The target is a bacterial diamine acetyltransferase, an enzyme that transfers acetyl groups onto amines. The site combines a strand at the start of its chain, the faces of nearby helices and a short stretch at the chain's far end.

Target sequence: MLRIEKINGKNVWEILKLRVSESQKEFVATNDVSIIEAYTTITANGFAFPFGIYDGKTPVGFMMIGYDSADYWEDTPDIARENYSLWRLMIDENYQKKGFGREAVALGLDFIKSFPCGKSECCWLSYEPENEVARQLYRSFGFVETGDMVGGEIIAVLKL

The starting design is a 64-residue minibinder with four strands and a helix: MQKQIPLKNGHAIGLYQMPDGTILAMLVHFDKEGNVEMLDKVDVYDKTMEEAEAEMREYFKKYN

A model of the two together, with the target as the first chain:
């Protein structure tokens, strides 16, 4: 069973070593890029929550939650205002097809539903149109595509 | 459909309805640092969300 742990000075280096497959690289930012985005969001008084995903002591992935991230996106979708986002999710290529993506999304939603930034109506996310794995995973949790796009990615929303 | 049921001492039950009608029930713990750990999970079959909530509150009652 998985847990999520906030990125810190002790765990960051092992999380930076995690990789998706070559075929997935274009769909997922590297973990160093994501952590840099979290840092620059936080220093701008925004909200970003980067996590390592663990199976016991084993790092297996990375997830980042956002809130009210309108100022980060140049063409910010209206859904981002005062709403949570599943900003990043990756499972290392050696740990895929074990149900860890499903468990990670559930843990991320548990974190969001604790409302660390206050109660909100929605969680949103986006994914590349070609990323069928992401589409099926998020659809299984009830995310619904809105028909809108951001940065060439499909926007999907879950009502909390 | 999803729901979170707060319990005592940083615990909660997460309920997530899957497309096949199964409800994924999870016992989680939130620590003071904001880390989240899954302590147990249960697949609930052929129940409404309301029925699953009642069943899982009883199943995890020692955390309530």
């Amino acid at each position: 069973m998985l847990r999520i742990e906030k990125i810190n000075g002790k765990n960051v280096w092992e999380i930076l070593k995690l990789r998706v497959s070559e075929s997935q690289k274009e769909f997922v930012a590297t973990n160093d890029v994501s952590i840099i985005e979290a840092y620059t969001t936080i220093t701008a008084n925004g909200f970003a929550f980067p996590f390592g995903i663990y199976d016991g002591k084993t790092p297996v992935g990375f997830m980042m939650i956002g809130y009210d991230s309108a100022d980060y996106w140049e063409d910010t979708p209206d859904i981002a205002r005062e709403n949570y986002s599943l900003w990043r999710l990756m499972i290392d290529e050696n740990y895929q097809k074990k149900g860890f993506g499903r468990e990670a999304v559930a843990l991320g939603l548990d974190f969001i539903k604790s409302f660390p930034c206050g109660k909100s109506e929605c969680c949103w996310l986006s994914y590349e149109p070609e990323n069928e794995v992401a589409r099926q995973l998020y659809r299984s949790f009830g995310f619904v595509e809105t028909g809108d796009m951001v940065g060439g990615e499909i926007i999907a929303v879950l009502k909390l | 459909m999803q729901k979170q049921i707060p319990l005592k001492n940083g615990h909660a039950i997460g309920l997530y309805q899957m497309p096949d009608g199964t409800i994924l029930a999870m016992l989680v713990h939130f620590d003071k640092e904001g880390n989240v750990e899954m302590l147990d999970k249960v697949d609930v079959y052929d129940k409404t969300m309301e029925e699953a909530e009642a069943e899982m509150r009883e199943y995890f009652k020692k955390y309530n």

All structures and effects on binding described here are computed, and none has been tested by experiment.

At the outset, the binder's fourth strand pairs with the target's first, with V36 and M38 making backbone hydrogen bonds to target I4 and L2. Binder Y16, M26, V28 and F30 lie against the target helix that carries A106, D110 and S114. Each trial changes the binder and is compared with the reference, the best design so far.

What happens with G34→W, at the start of the fourth strand?

Result: The design is predicted to bind more weakly. Glycine only grazes target F51 and F111, whereas tryptophan rests against both, plus K6 and F49. Binder M18 also gains contact with target R102, but binder E33 loses its backbone hydrogen bond to target K6. Glycine may allow a backbone shape that matters more than the added packing.

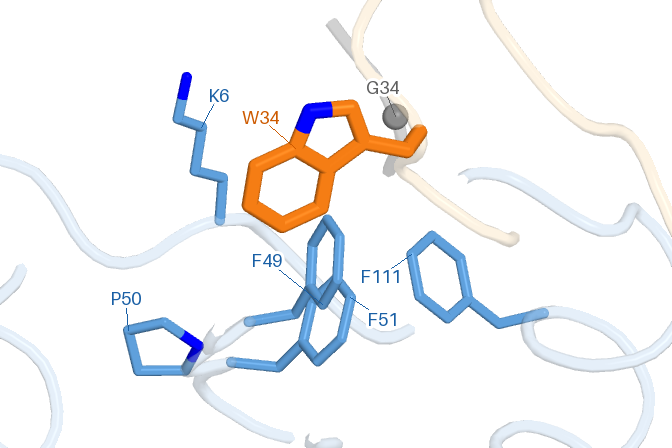
G34→W near target K6, F49, F51 and F111, with the old side chain in gray, the new one in orange and target residues in blue. These views use one predicted model apiece and draw its polar contacts as dashes; the description keeps to bonds found in a majority of the models.

How does Q2→F + G34→P + N35→L fare?

Result: By the model, it is far less likely to bind. In the reference, binder Q2 and N35 hydrogen-bond to the backbone of target K159 and K6, respectively. Their nonpolar replacements cannot make such side-chain bonds, and proline restricts the backbone. Any of these could matter, but the variant has no reliable modeled position to inspect.

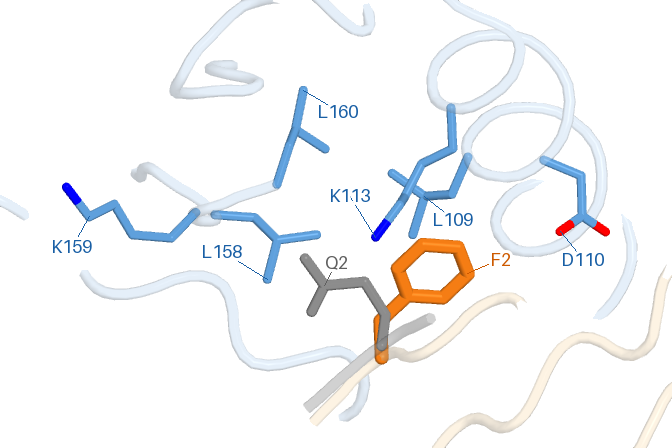
Q2→F beside target K113, L158, K159 and L160.

What about Q2→N + M26→Q + M38→Q, spread over three strands?

Result: The set is predicted to be tolerated, with about the same binding, and the reference stays. Binder N2 bonds to the backbone of target F141 instead of K159. Binder Q26 loses target L107 but gains hydrogen bonds to D110 and the A106 backbone. Binder Q38 keeps its pairing with target L2 and adds a bond there, while letting go of E103 and L107. New polar bonds may offset lost packing.

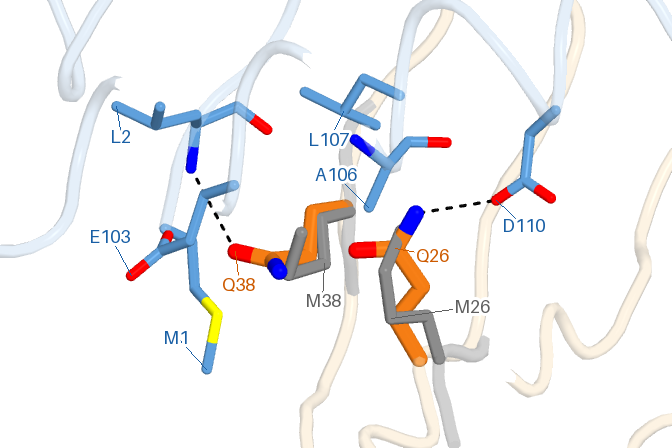
M38→Q and M26→Q with target M1, L2, E103, A106, L107 and D110.

What does Q2→W do on its own?

Result: It is expected to hurt. On the first strand, tryptophan retains contact with target K113 and a bond to the K159 backbone, and trades L158 for L160. Binder M26 also loses target L107. These modest shifts offer no clear explanation, though a bulky ring may fit poorly here.

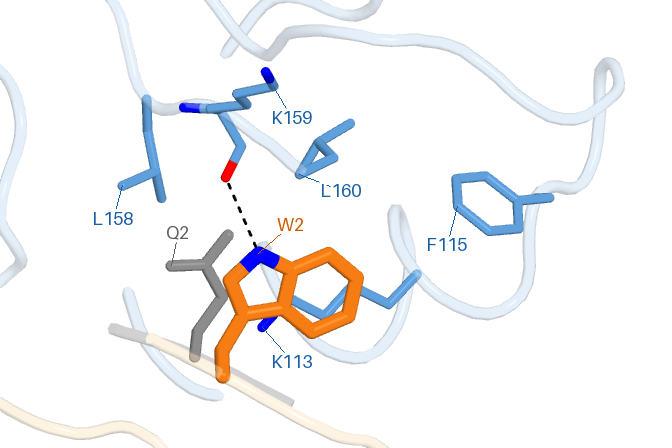
Q2→W among target K113, F115, L158, K159 and L160.

Where does K8→S + V44→I + Y59→K lead?

Result: This design is predicted to bind more tightly and becomes the reference. The positions lie in the first strand, fourth strand and helix, and none touches the target consistently before or after. Elsewhere, binder M18 gains contact with target S140, and binder L24 with target R102 and F141. The sheet may settle differently, though no single change can be credited.

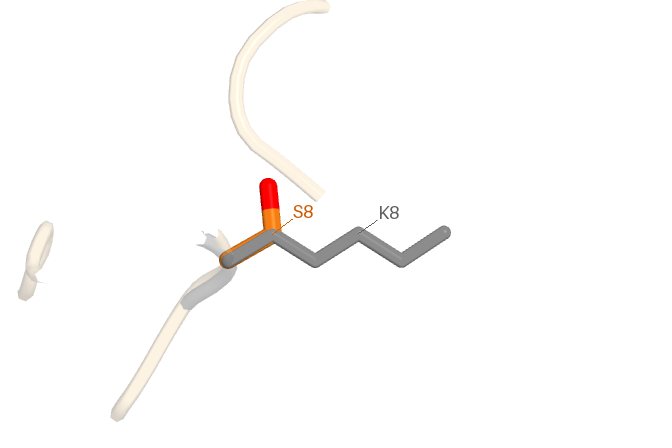
K8→S, with no target residue near enough to be drawn.

What comes of Q4→E + M26→H + K41→S?

Result: The combination is expected to help, and all three changes carry forward. On the third strand, binder H26 replaces methionine's contact with target A106 by packing against D110 and hydrogen-bonding to it. Binder S41 touches target M1, giving up lysine's salt bridge to E103. Binder E4 still meets target K113, but loses a bond to the D110 backbone and brings a negative charge near that acid. The histidine bond plausibly helps, but this trial does not isolate it.

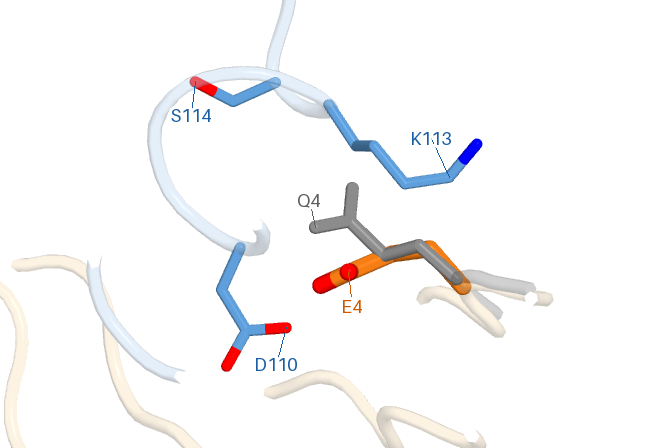
Q4→E next to target D110, K113 and S114.

How does the binder respond to E4→K + E37→R + M38→R?

Result: These changes are predicted to be severely damaging. In the reference, binder E37 lies against target R3, and binder M38 nestles among target M1, E103 and L107. The variant cannot be placed with confidence, so repulsion from target R3 and loss of methionine's packing are only possible causes.

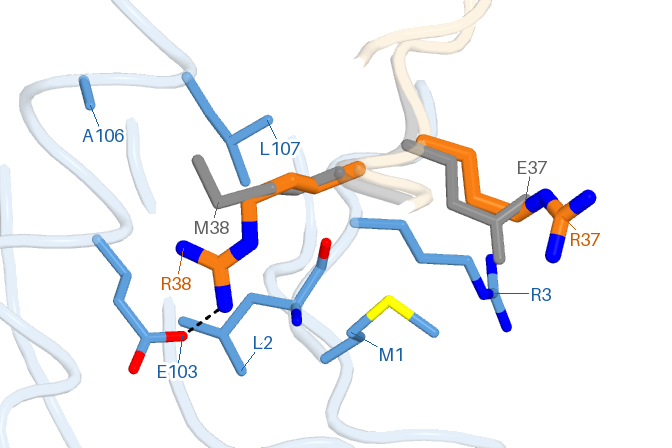
M38→R and E37→R with target M1, R3, E103 and L107.

And Q2→G + E4→D + M38→D?

Result: Binding is much less likely, by the model. No dependable arrangement of the complex emerges. Glycine removes the side chain that bonds to target K159, and aspartate at binder position 4 retains a charge like that of target D110. Binder D38 would put a short acid where methionine meets target E103 and L107, probably a poor match for either.

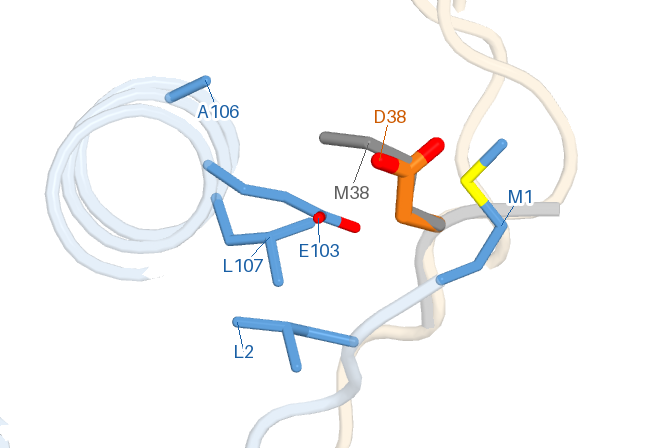
M38→D near target M1, L2, E103 and L107.

What is the effect of Y16→W + M18→P + P19→H, on the second strand and adjoining loop?

Result: Much weaker binding is predicted. Binder W16 keeps target L109 and reaches K113 and L158, but loses F141 and tyrosine's hydrogen bonds to D110. Binder P18 also loses target F141, while binder H19 leaves target S140 and only brushes R139. Binder Q2 shifts from target K113 to L160. The lost bonds and a proline within a strand are both plausible costs.

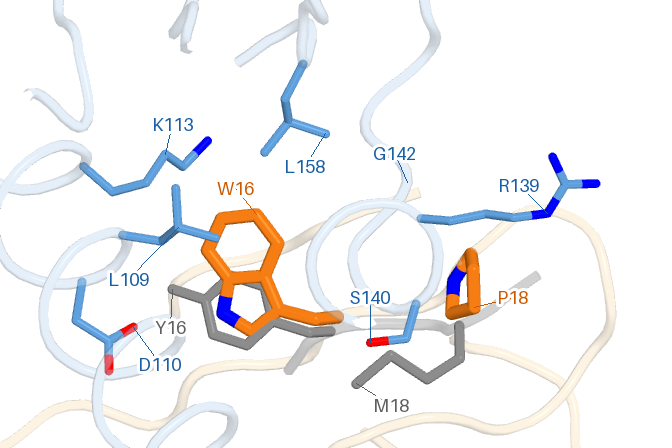
Y16→W and M18→P with target L109, D110, K113, S140 and L158.

How does Y16→F + F30→G + G34→Q compare?

Result: It is expected to hurt greatly. The model gives no trustworthy placement, leaving only the old contacts as clues. Phenylalanine lacks the hydroxyl that binder Y16 offers target D110, and binder G30 has no ring to lay against target D110 and S114. Replacing binder G34 may also strain the backbone.

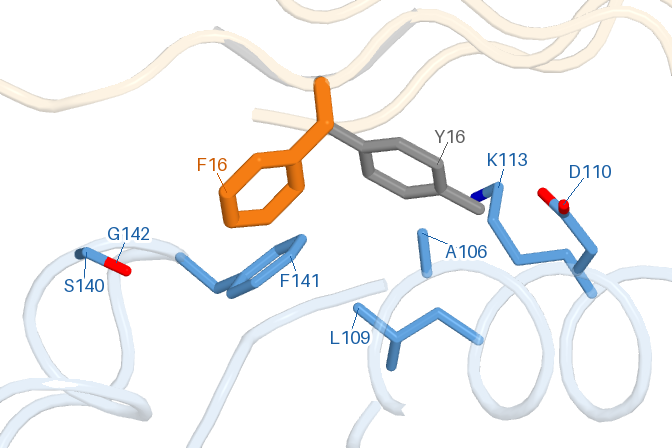
Y16→F, with the variant laid onto the earlier design's pose, near target A106, L109, D110 and F141.

What does H26→R do alone?

Result: This single change is predicted to be highly damaging. Arginine forms a salt bridge with target D110 and touches A106, replacing histidine's hydrogen bond and packing at D110. The contacts alone do not explain so large a drop. Since methionine and glutamine are accommodated here in earlier designs, arginine's greater length or its charge may be hard to bury.

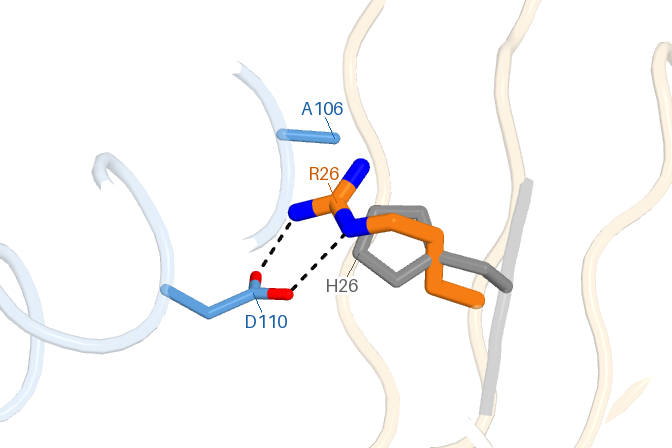
H26→R beside target A106 and D110.

What follows from E4→K + F30→M + E37→Y?

Result: The variant is less likely to bind, by the model. Binder K4 removes the like-charge pairing with target D110 and bonds to its backbone, which looks favorable. However, binder M30 shifts from target D110 to F111 while keeping S114, and binder Y37 meets target R3 without a complementary charge. Those changes may outweigh any benefit from the lysine.

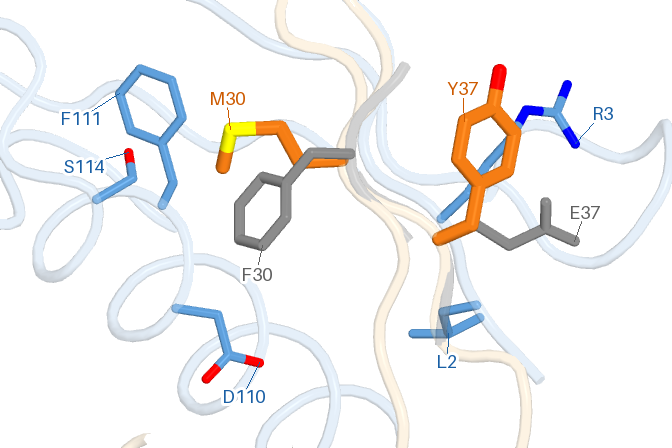
F30→M and E37→Y with target R3, D110, F111 and S114.

How about Q2→F + L24→F + N35→H?

Result: The prediction is weaker binding. Binder F2 and H35 stay against target K113 and E5, respectively, but lose the bonds to the K159 and K6 backbones. Binder F24 keeps target R102 and exchanges F141 for A106. Binder Y16 gains a bond to the target A106 backbone, apparently too little to compensate.

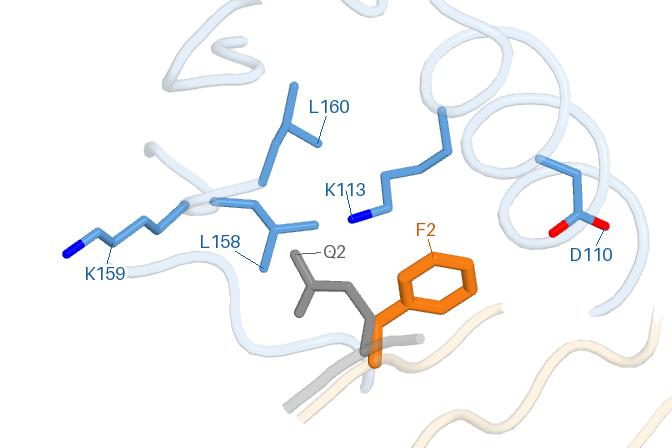
Q2→F near target D110, K113, L158, K159 and L160.

What happens with E4→A + M18→V + S41→Y?

Result: Together they are expected to hurt substantially. Binder A4 still touches target K113, and binder Y41 still touches target M1. Binder V18 keeps target S140 but no longer reaches F141. Losing that hydrophobic contact may contribute, although the contacts change little for an effect this large.

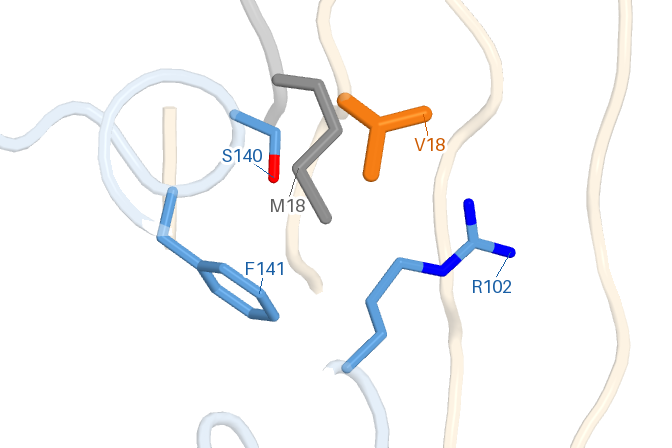
M18→V with target R102, S140 and F141.

Where does E4→K + E37→G + M38→K take the design?

Result: By the model, this variant is much less likely to bind. Its position on the target is too uncertain to reveal new contacts. Glycine at binder position 37 removes the acid that lies against target R3 and may loosen the fourth strand. Binder K38 would bring a charge into the largely nonpolar spot that methionine fills among target M1, E103 and L107. Either could contribute, but the three changes cannot be judged separately.

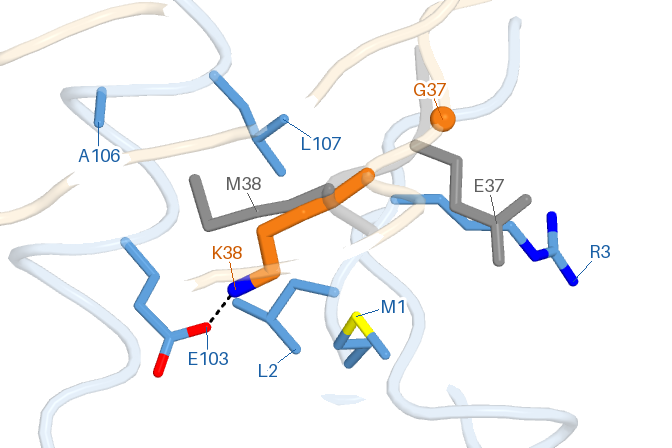
M38→K and E37→G with target M1, L2, R3, E103 and L107.

What does E4→Q do by itself?

Result: It is predicted to be advantageous, and this design becomes the reference. Glutamine keeps target K113, regains the bond to the D110 backbone and removes the neighboring negative charge. That seems to outweigh binder Y16 losing target F141 and binder P19 losing target S140, while binder Q2 moves from target K113 to L160. The earlier gain from Q4→E + M26→H + K41→S therefore probably comes despite the glutamate.

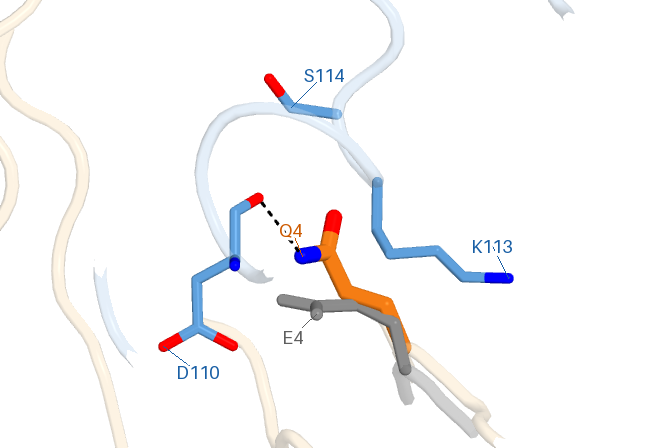
E4→Q next to target D110, K113 and S114.

How does E33→Q + E37→I + D43→L fare?

Result: It is predicted to bind far more weakly. Binder Q33 loses the loop's backbone bond to target K6, and binder L43 loses the salt bridge to target R102. Binder I37 still lies against target R3, now without an opposing charge. Elsewhere, binder P19 shifts from target G142 to S140, and binder H26 gains target A106. Removing acids beside basic target residues is a likely cause, though their shares cannot be separated.

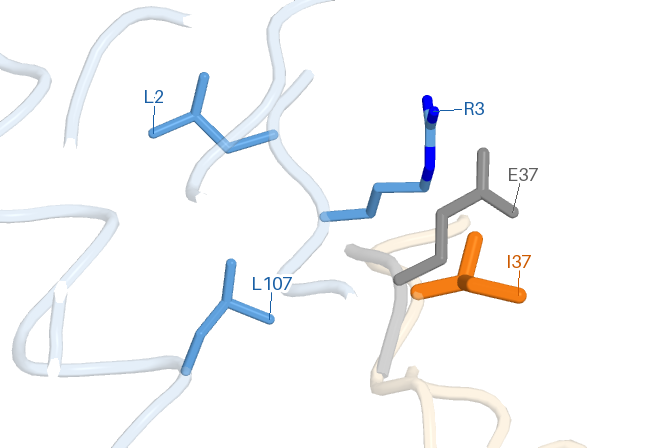
E37→I beside target L2, R3 and L107.

The best design overall is the one produced by E4→Q. Relative to the start it carries K8→S + M26→H + K41→S + V44→I + Y59→K, and it is predicted to bind far more tightly, with a confidently modeled interface.

Final sequence: MQKQIPLSNGHAIGLYQMPDGTILAHLVHFDKEGNVEMLDSVDIYDKTMEEAEAEMREKFKKYN

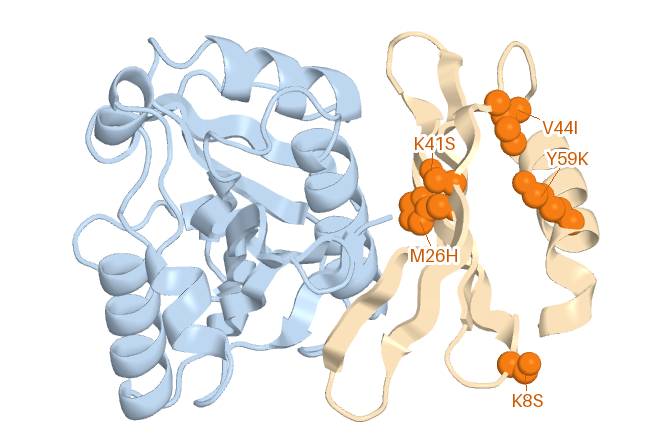
The whole final complex, with the target in pale blue, the binder in pale orange and side chains that differ from the start as orange spheres.

For this target, the predictions favor surrounding its D110 with neutral hydrogen-bonding side chains, here binder Q4, Y16 and H26, backed by packing from binder V28 and F30. They also favor an edge strand paired with target L2 and I4, with hydrophobic binder V36 and M38 covering target L107. Binder M18 and L24 supply nonpolar contact with target F141. Around the rim, the amides of binder Q2 and N35 bond to the target backbone, and the acids E37 and D43 on the binder face target R3 and R102.

Single changes argue against tryptophan at binder positions 2 and 34, glutamate at 4 and arginine at 26. With less certainty, combined changes argue against charging position 38, replacing Y16 or F30, shortening M18 or stripping the acids along the fourth strand. Throughout, the predictions favor side chains that match the local shape and polarity over those that simply add bulk or charge.